# Nanobody variants against a Desulfobulbaceae ribosome-associated protein

The surface covered by the nanobody lay near the N-terminus of its target, a ribosome-associated protein from Desulfobulbaceae. It comprised a β-strand, in which isoleucines alternate with polar residues, and the end of a nearby helix. All structures and binding effects described here were predicted by computation, and none was measured in a laboratory.

Target sequence: MSDQNITISIRDEYIELYKLLKLANVAASGGEAKHMISEGMVRVNGEPETRKRRKTRVGETVQCNGVEIRVIAE

Starting nanobody: EVQVVESGGGLVQPGGSLRLSCAASGFSSSLAISDFGWYRQAPGNQHERVAIIDRSGKAKYPDSVKGRFTISRDNAKNTGYLQMNSLKSEDTAVYYCAAALGTRYLIIYWGQGTQVTVSS

Computed backbone of the complex, before any changes:
């Protein structure tokens, strides 16, 4: 079970994964977010993801460090 | 780290009352919660918003709870409240608090839920 659940609404079709982690305060900076992703600390829809600029779309979920982020449309 | 924690759930008889609290913490002193919301989900049902209150104190309710539930907030404590009166068995559910922040992106932090059971 995740320690924290967050829902983020986006206006565009997608948000890049590292930007999402920074927006959710999972990472303090874009560089930290990219590092976390490259180290295999991030899952998208339950699967490990290492592409820092992965397009994360409405309906997808991201898990990292006990935080679960659900992306929805504005 | 931002946290949203509900409290005040429990077992109550029909016609009874409960007051739920939603403590939001871990925000910087400069952040302001734009909205508090209360949602509920009973087994087998989709979640339902039962109250929302904006920063000015304006509240909205669905017909299912209007006149029985009252949402309020204490901005100094970053805490939202749900006063539930005249409870019915149909109100039995897990109640979740949501705290919303942001102007460009809406970021909604969810609590883990508190059980409310209305049974004789």
């Amino acid at each position: 079970m995740s320690d924290q659940n967050i829902t983020i609404s986006i206006r565009d079709e997608y948000i890049e994964l590292y930007k999402l982690l920074k927006l959710a305060n999972v990472a303090a900076s874009g560089g930290e977010a990219k590092h976390m992703i490259s180290e295999g600390m991030v899952r998208v829809n339950g699967e490990p993801e290492t592409r820092k600029r992965r397009k994360t779309r409405v309906g997808e979920t991201v898990q990292c460090n006990g935080v679960e982020i659900r992306v929805i449309a504005e | 780290e931002v946290q949203v924690v509900e409290s005040g759930g429990g077992l109550v008889q029909p016609g009874g009352s409960l007051r739920l609290s939603c403590a939001a913490s871990g925000f910087s002193s400069s952040l302001a919660i734009s909205d508090f919301g209360w949602y509920r989900q009973a087994p087998g049902n989709q979640h339902e918003r039962v109250a929302i209150i904006d920063r000015s104190g304006k509240a909205k309710y669905p017909d299912s709870v209007k006149g029985r539930f009252t949402i309020s907030r204490d901005n100094a404590k970053n805490t939202g409240y749900l006063q539930m009166n005249s409870l019915k068995s149909e109100d039995t559910a897990v109640y979740y608090c949501a705290a919303a922040l942001g102007t460009r992106y809406l970021i909604i932090y969810w609590g883990q839920g508190t059980q409310v059971t209305v049974s004789s």

Residues are numbered sequentially along each chain, not by an antibody scheme. In the starting design, the binder's third complementarity-determining region (CDR3) and the adjoining framework ran alongside the target strand. Binder Leu106, Ile108 and Trp110 formed backbone hydrogen bonds with target Ser9, Thr7 and Asn5, respectively. The alternating binder residues Tyr105, Ile107 and Tyr109 rested against hydrophobic target side chains. This nanobody served as the first working design.

## 1. I107R

The CDR3 replacement I107R was predicted to be harmful. Binder Ile107 had nestled against target Ile8 and Leu23, whereas the arginine variant could not be placed reliably on the target. A long, charged side chain probably suited this hydrophobic patch poorly. Isoleucine was retained.

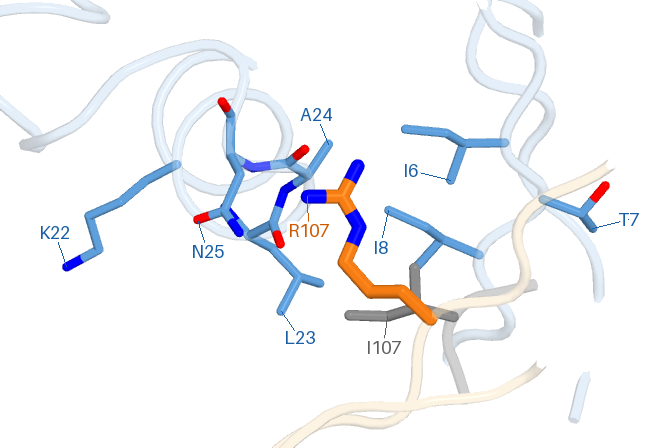
I107R is overlaid on the earlier design's pose, with the old side chain in gray, the new one in orange and target residues, including Ile8 and Leu23, in blue. In every panel, a dashed line is a polar contact in that particular model; the text goes by what most predictions agree on, which may be fewer bonds.

## 2. L31Q+L106R

With L31Q+L106R, computed binding went up. In CDR1, Leu31 had made no stable contact, while Gln31 grazed target Asn25. In CDR3, Arg106 preserved the backbone hydrogen bonding of leucine to target Ser9. Polar side chains may have suited these positions better, but the contacts changed little, and neither replacement could be credited alone. Both entered the working design.

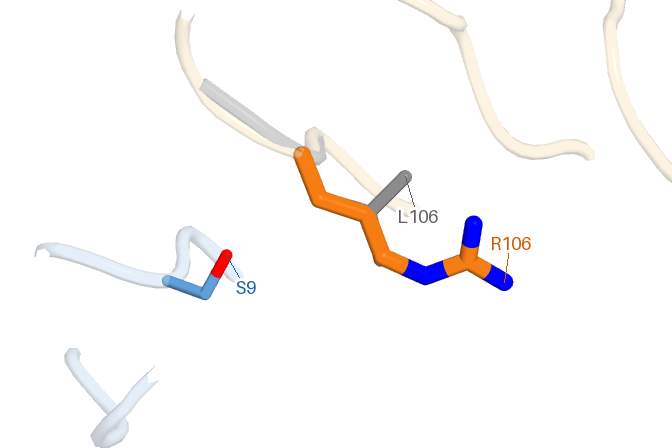
L106R is shown beside target Ser9.

## 3. I107F+I108Y

The pair I107F+I108Y was predicted to diminish binding sharply. Binder Ile107 had contacted target Ile8 and Leu23, and Ile108 had paired with the backbone of target Thr7, but the variant yielded no dependable binding arrangement. Two adjacent aromatic rings may have crowded the paired strands, although their effects were not separated. Neither was kept.

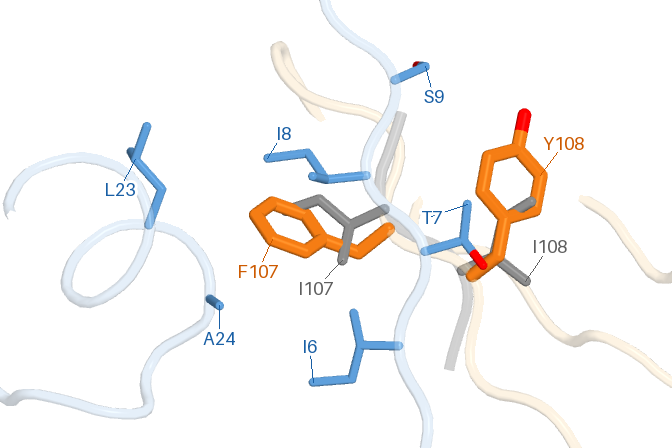
I107F+I108Y is shown with target Ile6 through Ser9, Leu23 and Ala24.

## 4. Y109N

Y109N was predicted to be severely damaging. Tyr109, at the end of the binder's CDR3, had lain against target Ile6, and with asparagine the nanobody's position became uncertain. A small polar amide presumably could not replace the broad nonpolar face of the ring. The working design was unchanged.

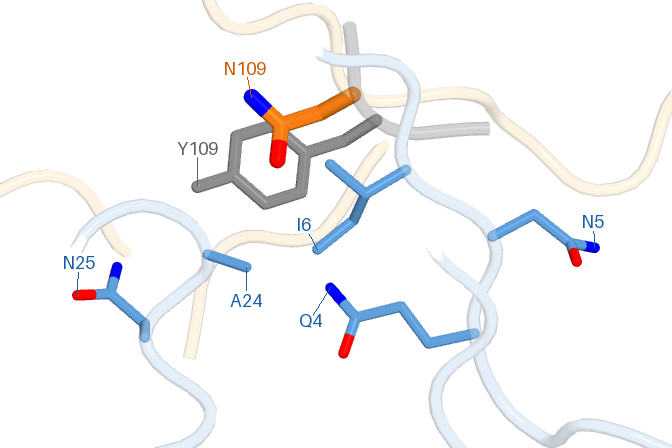
Y109N is shown near target Ile6, Ala24 and Asn25.

## 5. I108E

I108E was predicted to boost binding. Like isoleucine, binder Glu108 paired with the backbone of target Thr7, and it added a further hydrogen bond to that residue. A carboxylate can accept a hydrogen bond from a threonine hydroxyl, which may explain the advantage on this polar face of the strand. Binder Arg106 lost a hydrogen bond to target Ser9, although their backbones stayed paired. Glu108 was carried forward.

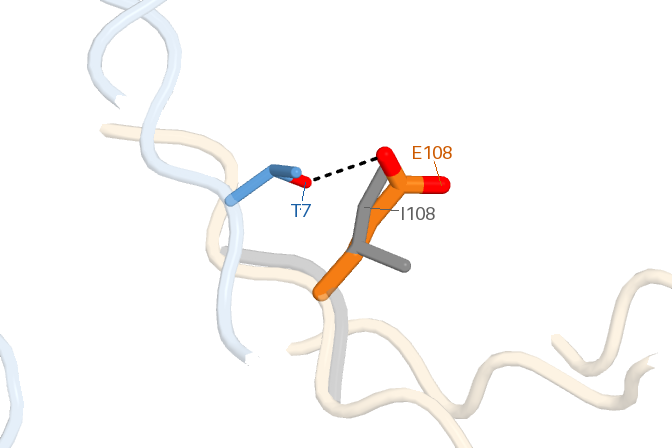
I108E is shown next to target Thr7.

## 6. Y105V

Computed binding went down steeply with Y105V. In the binder's CDR3, Tyr105 had spanned target Ile10 and Leu23, whereas valine reached only Leu23. The short, branched side chain appeared unable to bridge the strand and the helix, and tyrosine stayed.

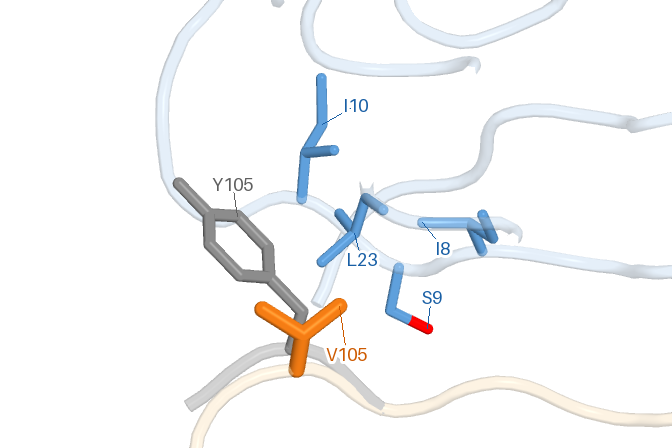
Y105V is shown with target Ile8, Ser9, Ile10 and Leu23.

## 7. I107Y

I107Y was predicted to be very harmful and was not adopted. The fit of binder Ile107 against target Ile8 and Leu23 gave way to a complex with no well-defined geometry. Together with the arginine and phenylalanine variants, this suggested that the site had little room for a large side chain.

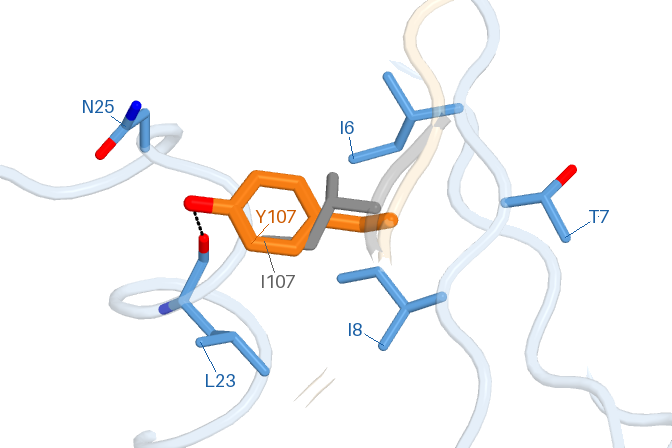
I107Y is shown among target residues including Ile6, Ile8 and Leu23.

## 8. Y105L

Y105L was predicted to diminish binding greatly. Binder Tyr105 had covered target Ile10 and Leu23, but no trustworthy placement emerged for the leucine variant. Hydrophobicity alone seemed insufficient here, perhaps because leucine lacks the length and flat shape of tyrosine. The replacement was discarded.

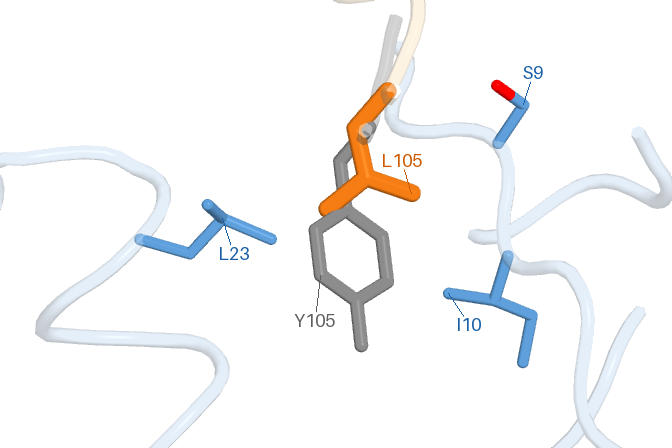
Y105L is shown alongside target Ser9, Ile10 and Leu23.

## 9. I107V

I107V was predicted to be advantageous. Binder Ile107 had touched both Ile8 and Leu23 of the target, while valine in this variant kept only the Ile8 contact, so the contacts did not explain the gain. Valine retains the β-branching that favors strands and is one carbon smaller, which may have eased a tight fit. Val107 joined the working design.

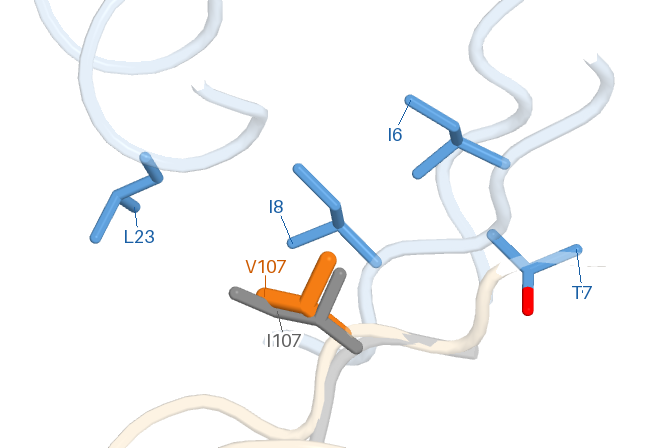
I107V is shown with target Ile6, Thr7, Ile8 and Leu23.

## 10. S30D

The CDR1 replacement S30D was predicted to be harmless, leaving computed binding about level. Neither serine nor aspartate engaged the target consistently, so the added charge probably lay outside the interface. The working design kept Ser30.

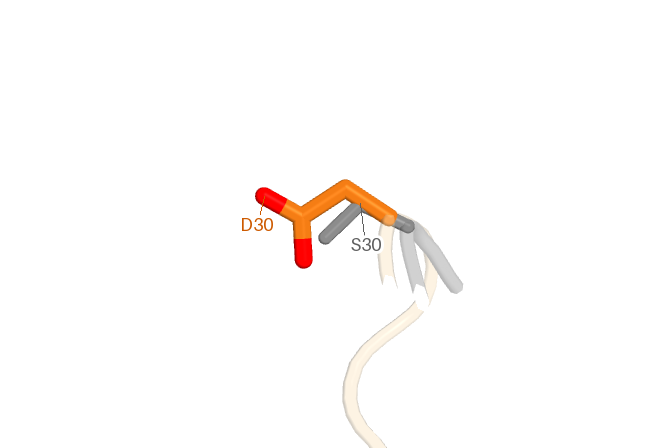
S30D is shown with no target residue close enough to draw.

## 11. S30D+A32V

S30D+A32V was predicted to be tolerated, with no clear gain or loss. Both binder positions lacked a persistent target contact before and after the change, consistent with a minor role for this part of CDR1. The pair was not carried forward.

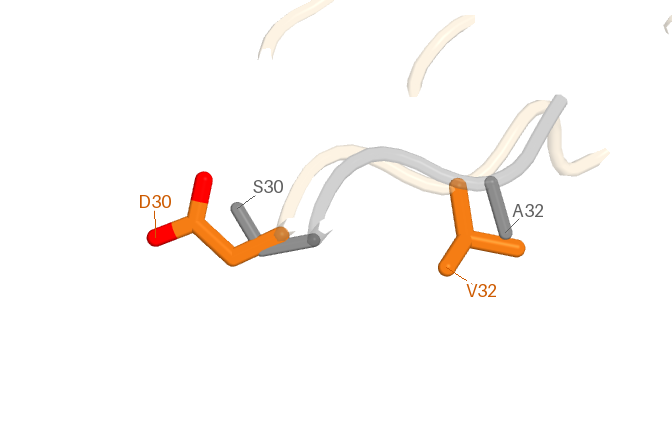
S30D+A32V is shown without target residues, none being near enough to include.

## 12. Q31S+Y105I

With Q31S+Y105I, computed binding went down markedly. Binder Ser31 lost the glancing contact of glutamine with target Asn25, and Ile105 held on to target Leu23 but not Ile10. The hydrogen bond from binder Tyr109 to target Asn25 also disappeared. The loss at Ile10 echoed Y105V, but either replacement could have contributed, and both were dropped.

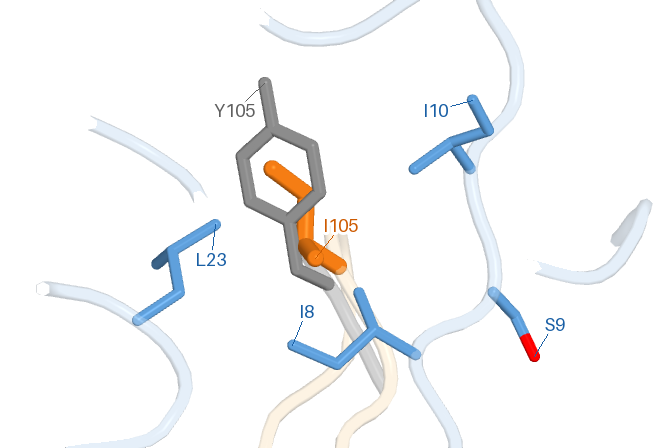
Y105I is shown near target Ile8, Ser9, Ile10 and Leu23.

## 13. Y105M

Y105M was predicted to be highly damaging. Binder Met105 maintained the contact with target Leu23 but gave up the one with Ile10. Even a long, flexible hydrophobic chain thus failed to substitute for tyrosine, supporting the inference that a broad ring fitted this site. Tyr105 remained.

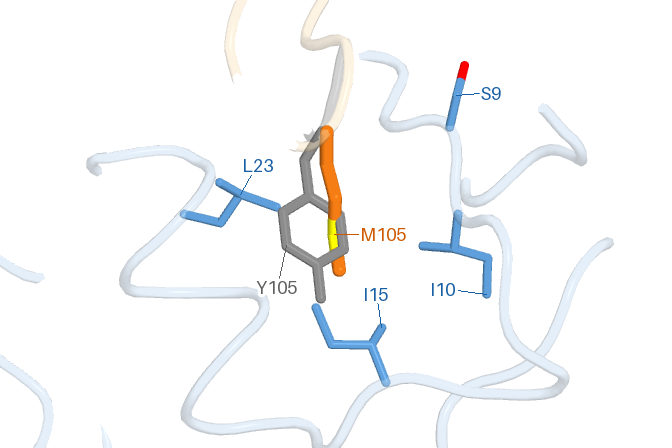
Y105M is shown with target Ser9, Ile10, Ile15 and Leu23.

## 14. R106W

R106W was predicted to diminish binding substantially. Binder Trp106 kept the backbone pairing with target Ser9. Elsewhere, binder Gln31 gained a hydrogen bond to target Asn25, and binder Tyr109 gained a contact with target Gln4. These changes did not account for the decline, and the working design retained arginine.

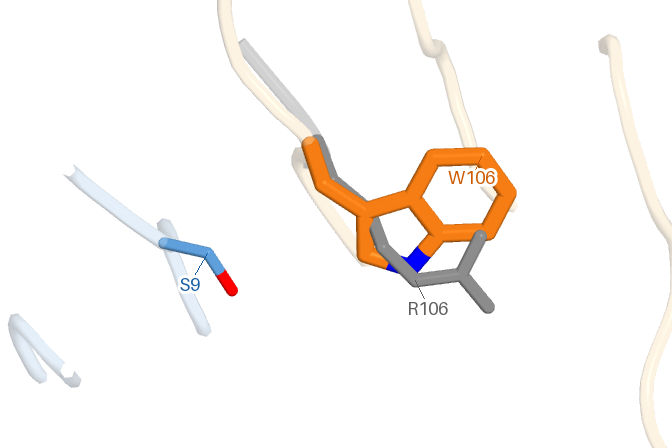
R106W is shown beside target Ser9.

## 15. Y109V

Y109V was predicted to be harmful. By this stage, binder Tyr109 lay against target Ile6 and also hydrogen-bonded to target Asn25 and the Ala24 backbone. Valine only brushed target Gln4, Asn5 and Ile6, and the neighboring binder Trp110 lost its packing against Ile6. The smaller side chain probably left this site underfilled, and it was not kept.

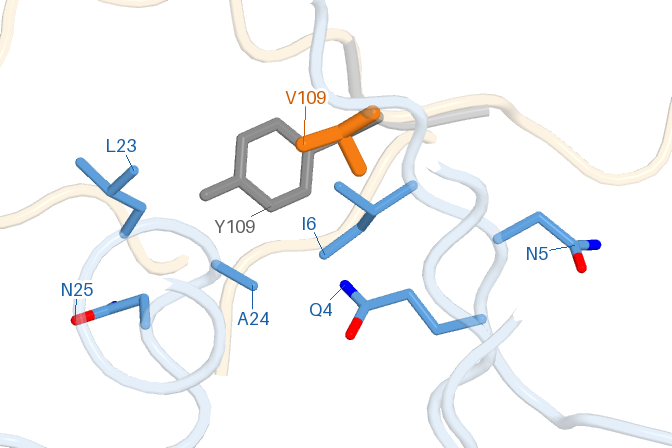
Y109V is shown with target Gln4 through Ile6 and Leu23 through Asn25.

## 16. Y109F

Y109F was predicted to be helpful. Binder Phe109 gave up the hydrogen bonds of tyrosine to target Ala24 and Asn25, but packed against both residues as well as Ile6. Target Asn25 also gained a contact with binder Val2 and a hydrogen bond with binder Gln31. The ring therefore seemed to matter more than the hydroxyl, whose removal may have let these neighbors settle closer. Phe109 was adopted.

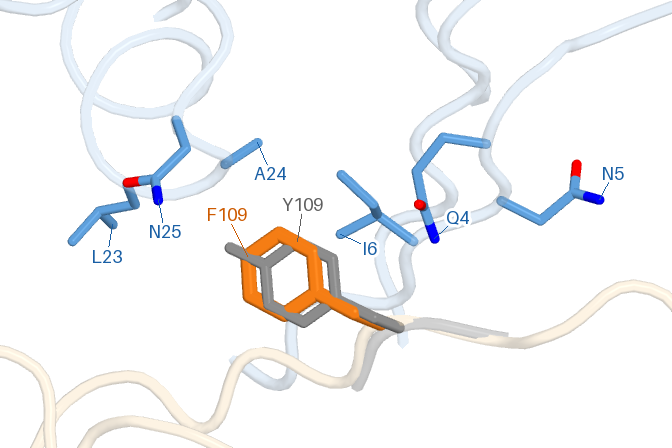
Y109F is shown among target residues including Ile6, Ala24 and Asn25.

## The resulting design and the target's preferences

The best design overall carried L31Q+L106R+I107V+I108E+Y109F. Its predicted binding was far better than that of the starting nanobody, and its interface was modelled with confidence.

Final nanobody: EVQVVESGGGLVQPGGSLRLSCAASGFSSSQAISDFGWYRQAPGNQHERVAIIDRSGKAKYPDSVKGRFTISRDNAKNTGYLQMNSLKSEDTAVYYCAAALGTRYRVEFWGQGTQVTVSS

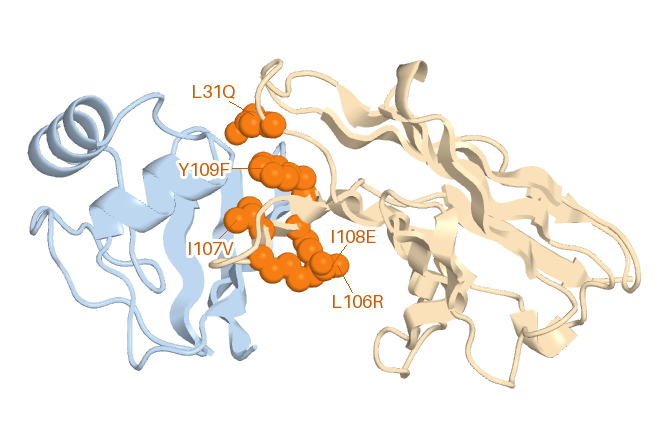
The whole final complex is shown with the target in pale blue, the binder in pale orange and the side chains that differ from the start as orange spheres.

The predictions favored a binder that paired its backbone with target Ser9, Thr7 and Asn5 through positions 106, 108 and 110, and covered the adjacent hydrophobic surface with a small side chain between two rings. In the final model, binder Tyr105 contacted target Ile10, Ile15 and Leu23, Val107 contacted Ile8 and once more Leu23, and Phe109 contacted Ile6, Ala24 and Asn25.

Around this core, the predictions favored polar residues: glutamate at binder position 108 opposite target Thr7 and, as a pair, Gln31 and Arg106. Binder Arg104 formed a salt bridge with target Asp12, Trp110 lay across target Asn5 through Thr7, and Gln112 bonded to the backbone of target Asp3, although none of these binder positions was varied.

The changes to avoid, according to the predictions, were aliphatic side chains at binder position 105, tryptophan at 106, large side chains at 107, whether charged or aromatic, and loss of the ring at 109.